# Mutations in a minibinder against 2-C-methyl-D-erythritol 2,4-cyclodiphosphate synthase

The target was 2-C-methyl-D-erythritol 2,4-cyclodiphosphate synthase from Pseudomonadota.

Target sequence: MRIGQGFDVHKFGGEGPVRIGGIDIPYEQGLLAHSDGDVLLHALTDAFLGAIGEGDIGQWFPDNDPQYKNADSAVLLTEVYARVQALGWQTANIDLTLICEAPKVNPHRAAIKTRVAELLQLPEGQVNIKASTTEKLGFTGRKEGIAALAVVLLVAA

Starting binder sequence: SSSFAGLSPKQRRRLERLRENGDISAAELLQLMRELQFQFFLLLDDADPDPDPEEIEKKMKKFARSFSFDPDDREAVRAMLKRALAAFERLS

In silico complex, binder last:
Amino acid sequence: MRIGQGFDVHKFGGEGPVRIGGIDIPYEQGLLAHSDGDVLLHALTDAFLGAIGEGDIGQWFPDNDPQYKNADSAVLLTEVYARVQALGWQTANIDLTLICEAPKVNPHRAAIKTRVAELLQLPEGQVNIKASTTEKLGFTGRKEGIAALAVVLLVAA
Amino acid sequence: SSSFAGLSPKQRRRLERLRENGDISAAELLQLMRELQFQFFLLLDDADPDPDPEEIEKKMKKFARSFSFDPDDREAVRAMLKRALAAFERLS
């Protein structure tokens, strides 16, 4: 078995919506990123790379490469996941945590769960998503940005 | 100087027991690792009244790499817990 964890954070800026877990969520601001700013898919991508010991998302998809400007984070995730599968791994469980005061994510958790499971061709029961706040503390509590945590468990295929 | 301050007493006791023997199920370990990552984030965010999100991201990504291991290997689990505890202690 292999276990990996990932983390990502983006500041608010520009116009909405906010893209989270492959789903557009209405909000007055977007996220500042050179990709689509999907903090959840980025954290998940990093968790997979960590589990297989193959660097991080920035090494795979450099910010200074025009090929990845405005990249779709779902495409980045599926490219990394293809590598995970090629190494002979399959996913046993995924645990995702979104840390944001706004937008409200709870109404969208089912759609995010479904989208992530679809992207990875997994049963939905293997994908868990939680939403947490910091009780108005820190930059997430001040609505300056959002953060995401991911944990993945891989088993031999 | 309060590396365990962000953990509940139950969580701290569980973490210390696991550090000594490394005997934990994969399901329990996933839950523990999510909680450790979340508590580390809260400590970083609390330590600075105006934290730089880029510096928090860097420290969190470094912390998260401490959890890349084989959960069936007891020595790997114990080594991971030792690295995590050291990271918490450095925050104080």
């Amino acid at each position: 078995m292999r276990i990996g964890q990932g983390f990502d954070v983006h500041k608010f800026g520009g116009e909405g919506p906010v893209r989270i877990g492959g789903i557009d969520i209405p909000y007055e601001q977007g996220l500042l990123a050179h990709s689509d700013g999907d903090v959840l898919l980025h954290a998940l991508t990093d968790a997979f790379l960590g589990a297989i010991g193959e660097g991080d998302i920035g090494q795979w998809f450099p910010d200074n490469d025009p090929q990845y400007k405005n990249a779709d984070s779902a495409v980045l995730l599926t490219e990394v996941y293809a590598r995970v599968q090629a190494l002979g791994w399959q996913t046993a469980n995924i645990d995702l945590t979104l840390i944001c005061e706004a937008p409200k994510v709870n109404p969208h958790r089912a759609a995010i769960k479904t989208r992530v499971a679809e992207l990875l061709q997994l049963p939905e029961g293997q994908v868990n998503i939680k939403a947490s706040t910091t009780e108005k503390l820190g930059f997430t509590g001040r609505k300056e940005g959002i953060a995401a945590l991911a944990v993945v468990l891989l088993v031999a295929a | 100087s309060s590396s365990f301050a962000g953990l509940s007493p139950k969580q701290r006791r569980r973490l210390e027991r696991l550090r000594e023997n490394g005997d934990i199920s994969a399901a329990e370990l996933l839950q523990l690792m999510r909680e450790l990552q979340f508590q580390f984030f809260l400590l970083l965010d609390d330590a600075d009244p105006d934290p730089d999100p880029e510096e928090i991201e860097k420290k969190m990504k470094k912390f998260a790499r401490s959890f890349s291991f084989d959960p069936d290997d007891r020595e790997a689990v114990r080594a991971m817990l030792k690295r995590a505890l050291a990271a918490f202690e450095r925050l104080s």

All structures and changes in binding were computed predictions, and none was checked by experiment.

Trial 1. Pro71→Asp, in a binder loop, caused a large fall in predicted affinity from the starting design. The proline had rested against Met1 and Arg2 at the target's N-terminus, whereas the mutant could not be placed reliably on the target. Aspartate may have been costly to shield from water beside the methionine, and it may also have loosened the loop. The starting design remained the running best.

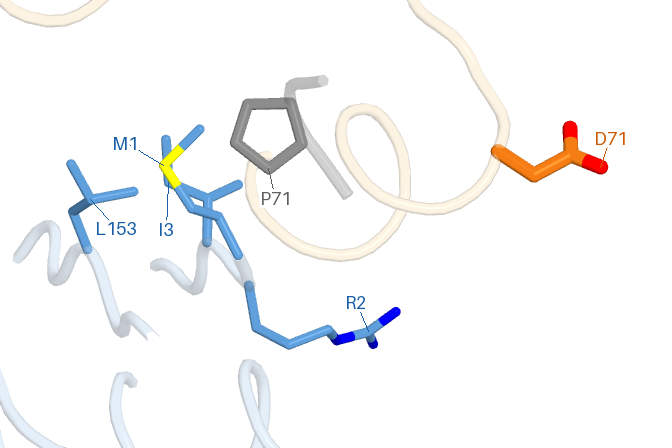
Pro71→Asp overlaid on the earlier pose near target Met1, Arg2 and Ile3, with the old side chain gray, the new one orange and target residues blue. In every panel, a dashed line is a polar contact in that particular model; the text counts only contacts that most of the models share.

Trial 2. Phe38→Glu, in the binder's second helix, left predicted affinity about the same. Phenylalanine had lain against target Ile99, Ser132 and Leu149. Glutamate gave up Ile99, kept Leu149 and formed a hydrogen bond to Ser132, while binder Ala26 gained contact with target Met1. The new interactions plausibly offset the lost aromatic packing. The mutation was not kept.

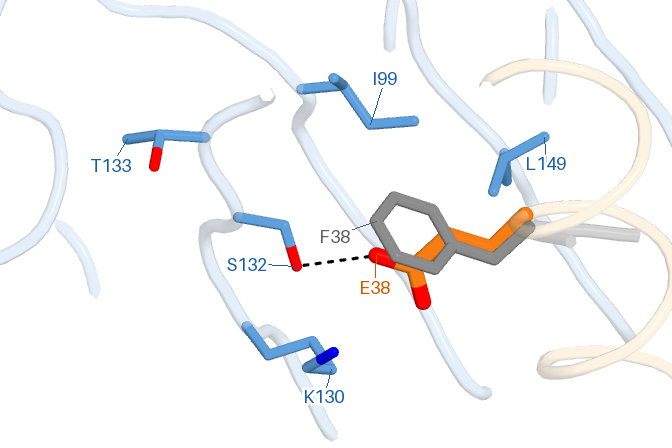
Phe38→Glu with target Ile99, Ser132 and Leu149.

Trial 3. With Pro53→Asp, in the binder's third helix, predicted affinity decreased sharply. Proline had touched target Lys11 and Phe139, and no dependable bound arrangement emerged once it was replaced. Although a nearby lysine could in principle pair with aspartate, the result suggested that nonpolar contact with the phenyl ring and the lysine's carbon chain mattered more. Proline stayed.

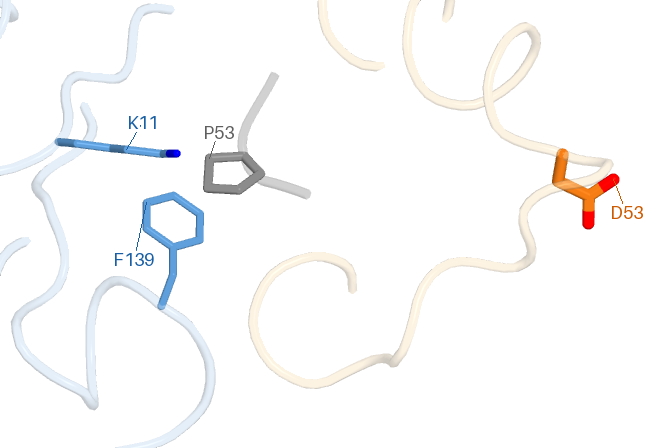
Pro53→Asp superimposed on the earlier pose beside target Lys11 and Phe139.

Trial 4. Met60→Trp, also in the third helix, brought a large predicted loss and was discarded. Methionine had fitted against Phe7 on a target strand, but the mutant's position on the target was uncertain. A flexible methionine can mold itself to an aromatic ring, and the bulky, rigid indole may have found too little room between helix and strand.

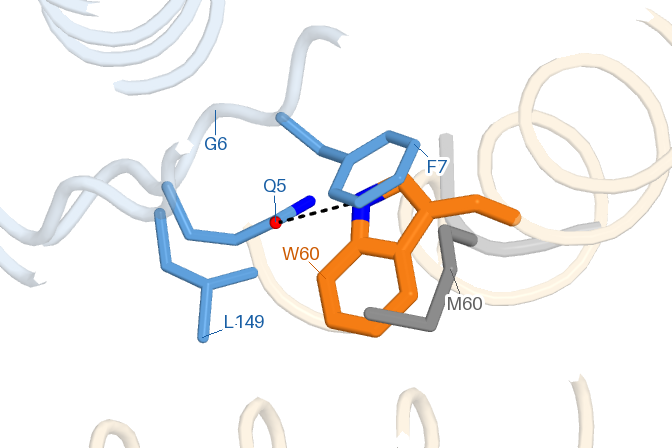
Met60→Trp with target Gln5, Gly6, Phe7 and Leu149.

Trial 5. Predicted affinity was essentially unchanged by Pro71→Ile in the binder loop. Where proline had touched target Met1 and Arg2, isoleucine touched Met1 and Ile3 and made a main-chain hydrogen bond with Met1. Other contacts shifted, including loss of the hydrogen bond from the backbone of binder Met33 to target Gln5. The proline ring therefore seemed dispensable when a nonpolar side chain replaced it, although the mutation was not adopted.

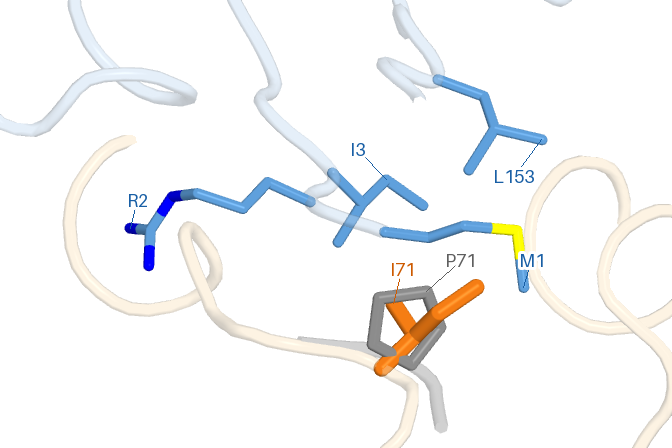
Pro71→Ile with target Met1, Arg2, Ile3 and Leu153.

Trial 6. Phe69→His, in the same loop, made predicted affinity fall steeply. Phenylalanine had held target Ile3 through both side-chain packing and a hydrogen bond between the backbones. The histidine variant yielded no trustworthy model of the complex. Since histidine can make the same backbone bond, its smaller, more polar ring was the likelier cause. Phe69 was retained.

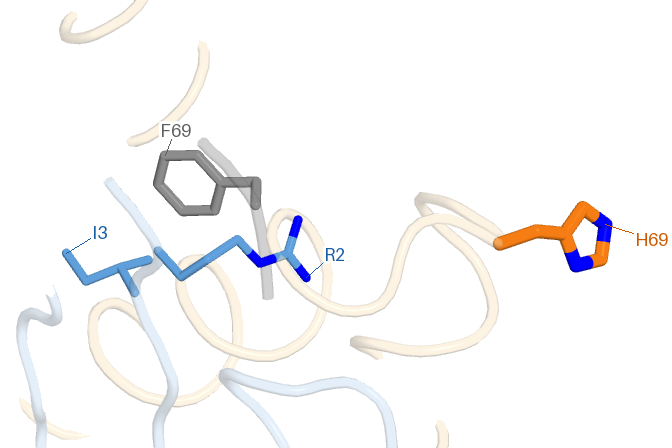
Phe69→His overlaid on the earlier pose next to target Arg2 and Ile3.

Trial 7. Asp72→Met, further along the loop, produced no appreciable change in predicted affinity. Both residues lay against target Met1, and the mutant lacked the backbone hydrogen bond from binder Met33 to target Gln5. The nonpolar side chain found no new partner, suggesting that this position was fairly indifferent to charge. The running best stood.

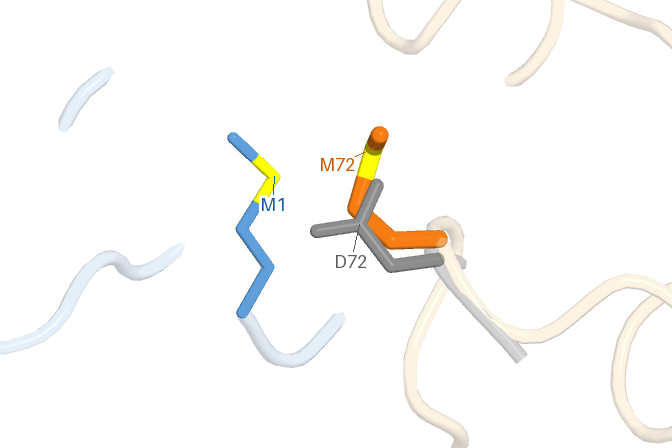
Asp72→Met beside target Met1.

Trial 8. A large predicted loss followed Phe38→Pro in the second helix, and the mutation was rejected. Phenylalanine had covered target Ile99, Ser132 and Leu149, while the proline variant had no well-defined binding mode. Because glutamate had been tolerated here, removal of the aromatic ring was an insufficient explanation. Proline lacks the amide hydrogen used in helical hydrogen bonding and probably distorted the helix.

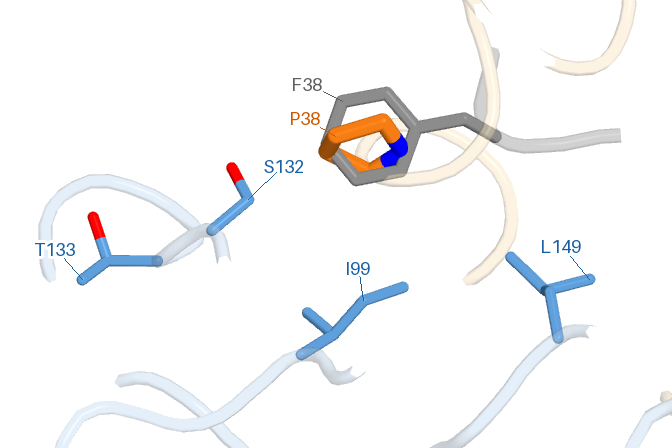
Phe38→Pro with target Ile99, Ser132, Thr133 and Leu149.

Trial 9. Pro71→Val left predicted affinity roughly level and was not carried forward. Valine preserved this loop position's contacts with target Met1 and Arg2, reached Ile3 and formed a main-chain hydrogen bond with Met1. As with isoleucine, binder Leu30 traded target Leu153 for Asp95, and binder Met33 lost its bond to target Gln5. Tolerance of both branched residues pointed to aspartate's charge or polarity as the trouble in trial 1.

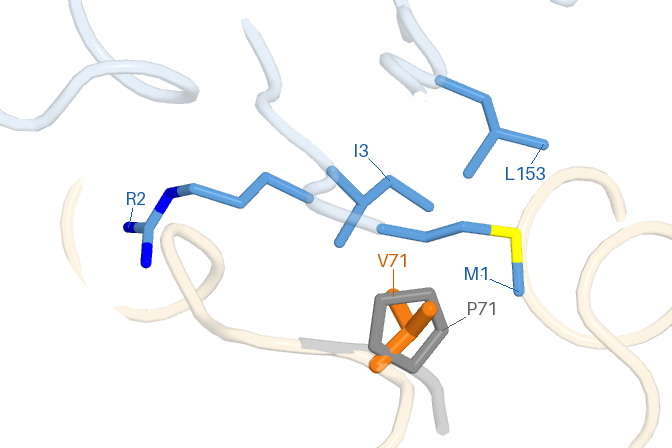
Pro71→Val with target Met1, Arg2, Ile3 and Leu153.

Trial 10. With Ala64→Met, in the third helix, predicted affinity held steady. Alanine had touched target Gln5; methionine extended across Gly6 and Phe7 as well, and its backbone formed a hydrogen bond to Gln5. Binder Met33 lost its own bond to that glutamine, so the changes may have cancelled. The site had room for a longer side chain, but alanine stayed.

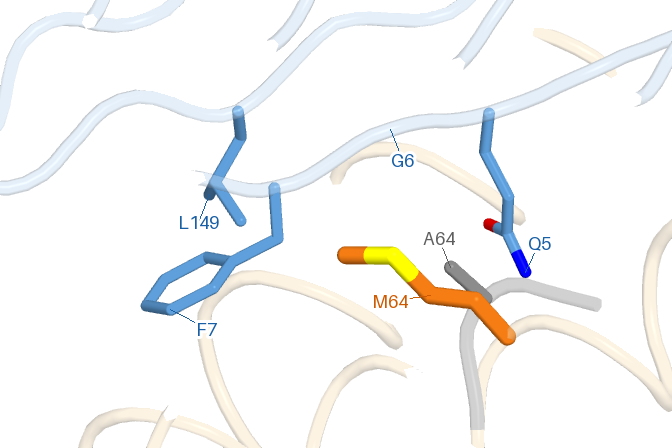
Ala64→Met with target Gln5, Gly6 and Phe7.

Trial 11. With Pro53→Met, in the third helix, predicted affinity rose. Methionine kept proline's contacts with target Lys11 and Phe139 and also reached Val9. Elsewhere, binder Lys61 switched its salt bridge from target Asp46 to Asp8, and binder Arg34 and Ala64 met target Asp95 and Gly6, respectively. Fuller coverage of a largely nonpolar patch would explain both this gain and the loss with aspartate, though the other shifts may have contributed. This variant became the running best.

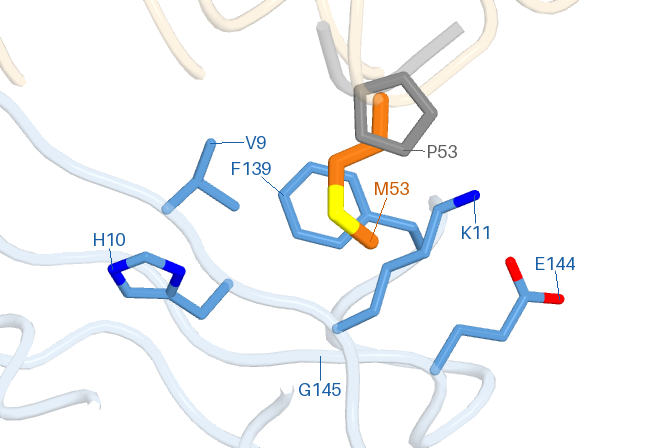
Pro53→Met with target Val9, Lys11, Phe139 and Glu144.

Trial 12. Pro71→Asp, now made in the design carrying Met53, again gave a large decrease in predicted affinity. In this background the loop proline had contacted target Met1, Arg2 and Ile3, and its replacement once more left the binder without a reliable placement. Methionine at position 53 apparently could not compensate for a carboxylate at this mostly nonpolar site. The mutation was dropped.

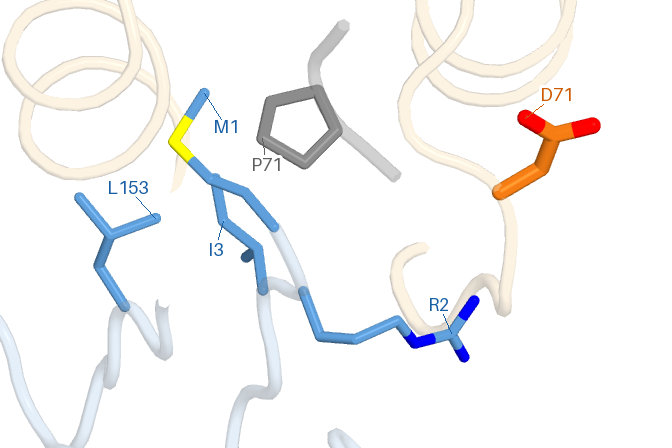
Pro71→Asp superimposed on the earlier pose with target Met1, Arg2, Ile3 and Leu153.

Trial 13. Asp70→Leu, in the binder loop, led to a predicted loss and was not kept. Aspartate had only grazed target Met1 and Arg2. Leucine settled against Arg2, but binder Ser68 lost its hydrogen bond to that arginine, and binder Leu29 lost contact with target Ile3. The aspartate may have supported the loop's shape or offered a favorable charge near the arginine, despite making little direct contact.

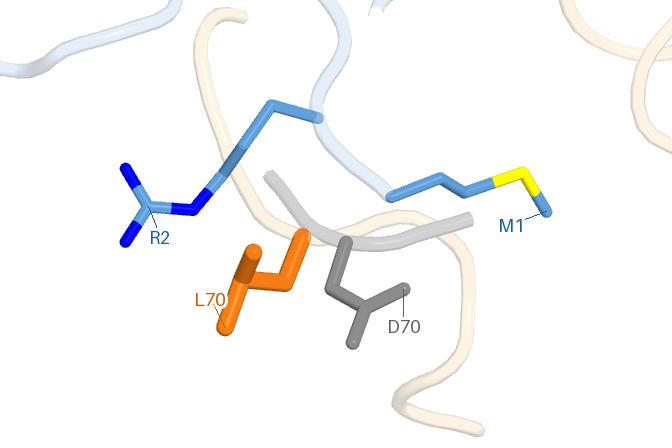
Asp70→Leu beside target Met1 and Arg2.

Trial 14. Asp45→Leu, in the second helix, gave neither a clear predicted gain nor a loss. Aspartate had touched target Gly138 and formed a hydrogen bond to the backbone of Phe139. Leucine instead spread over Thr134, Leu137, Gly138 and Phe139, while binder Gln37 gained hydrogen bonds to target Gln5 and the Ala150 backbone. These additions appeared only to balance the lost polar anchor, and Asp45 remained.

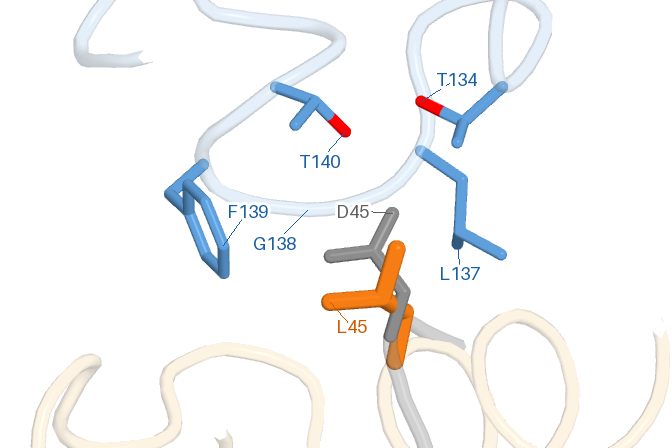
Asp45→Leu with target Thr134, Leu137, Gly138 and Phe139.

Trial 15. Glu57→Phe, in the third helix, sent predicted affinity far below that of the running best and was rejected. Glutamate had lain against target Val9, close to the like charge of Asp8. Phenylalanine removed that apparent repulsion and contacted Phe7, Asp8 and Val9. However, the salt bridge from binder Lys61 to Asp8 disappeared, as did the contacts of binder Leu30 and Ala64 with target Leu153 and Gly6. The ring may have crowded the charged pair and unsettled the wider fit.

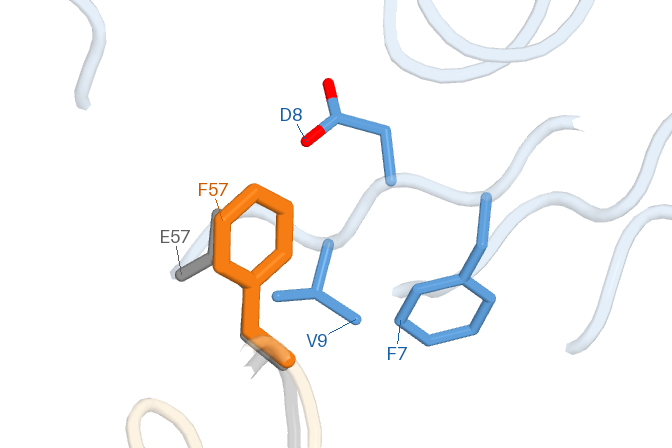
Glu57→Phe with target Phe7, Asp8 and Val9.

Trial 16. Leu29→Ala, in the second helix, increased predicted affinity. Leucine had pressed against target Ile3, which alanine scarcely reached. Binder Asp70 gained contact with target Met1, while binder Ser68 and Pro71 lost their interactions with target Arg2. These contacts did not readily explain the gain, although less bulk near Ile3 may have eased the fit. They also made the similar contact losses in trial 13 a doubtful cause of that decline. Ala29 joined Met53 in the running best.

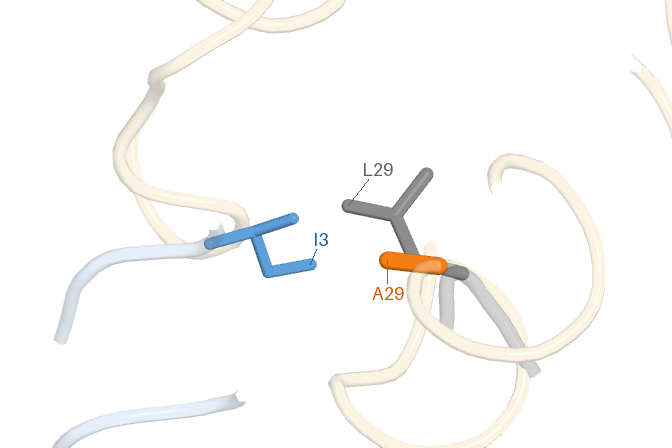
Leu29→Ala beside target Ile3.

Trial 17. After Gln37→Ser, in the second helix, predicted affinity stayed about where it was. Glutamine had lain against target Gln5 and Leu149; serine kept the Leu149 contact and formed a hydrogen bond to Gln5. Binder Arg34 also came near the like charge of target Lys130. The new bond may have been offset by that repulsion or by reduced packing, and the mutation was not adopted.

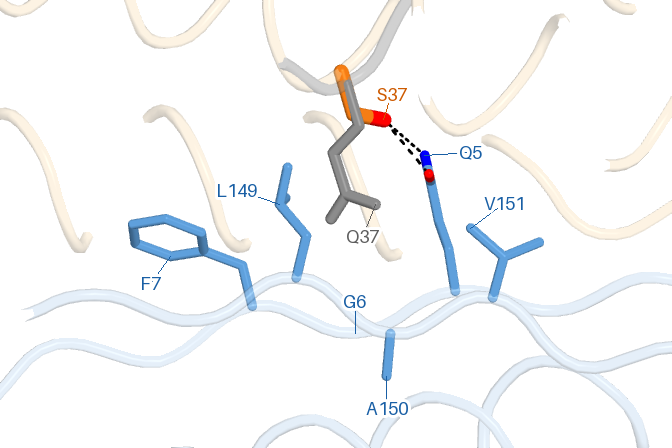
Gln37→Ser with target Gln5, Leu149 and Ala150.

The best design overall carried Pro53→Met and Leu29→Ala, which together gave a large predicted gain over the starting binder and a confidently modelled interface.

Final binder sequence: SSSFAGLSPKQRRRLERLRENGDISAAEALQLMRELQFQFFLLLDDADPDPDMEEIEKKMKKFARSFSFDPDDREAVRAMLKRALAAFERLS

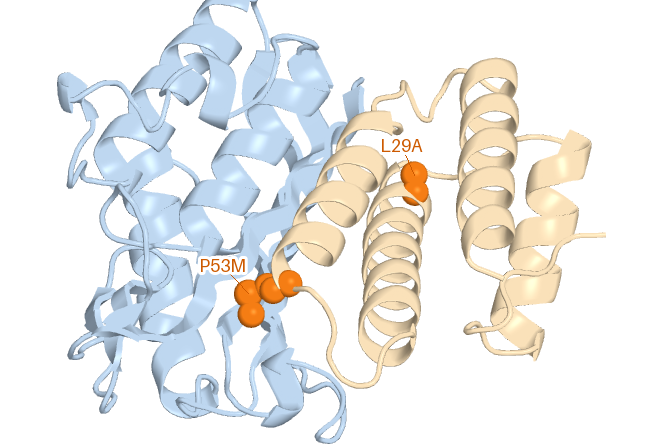
The whole final complex, with the target pale blue, the binder pale orange and the side chains that differ from the start as orange spheres.

The predictions favored a binder that laid two helices and a loop across the target's strands and the region around Phe139. On the third helix, they preferred methionine at position 53, against target Val9, Lys11 and Phe139, and methionine over tryptophan at 60, against target Phe7. Binder Glu57 was worth keeping beside the salt bridge from Lys61 to target Asp8. On the second helix, Leu30 and Phe41 supplied broad packing, though neither was varied, and a small alanine was preferred to leucine at 29. In the loop, the predictions favored Phe69 against target Ile3 and a nonpolar residue at 71, whether proline, valine or isoleucine, against target Met1.

The changes to avoid, by the same predictions, were aspartate at binder positions 53 and 71, histidine at 69, bulky aromatic rings at 57 and 60, proline within the helix at 38 and, less severely, leucine at 70. Positions 37, 38, 45, 64 and 72 each accepted a quite different side chain without a predicted gain, and added contacts alone were a poor guide to predicted affinity.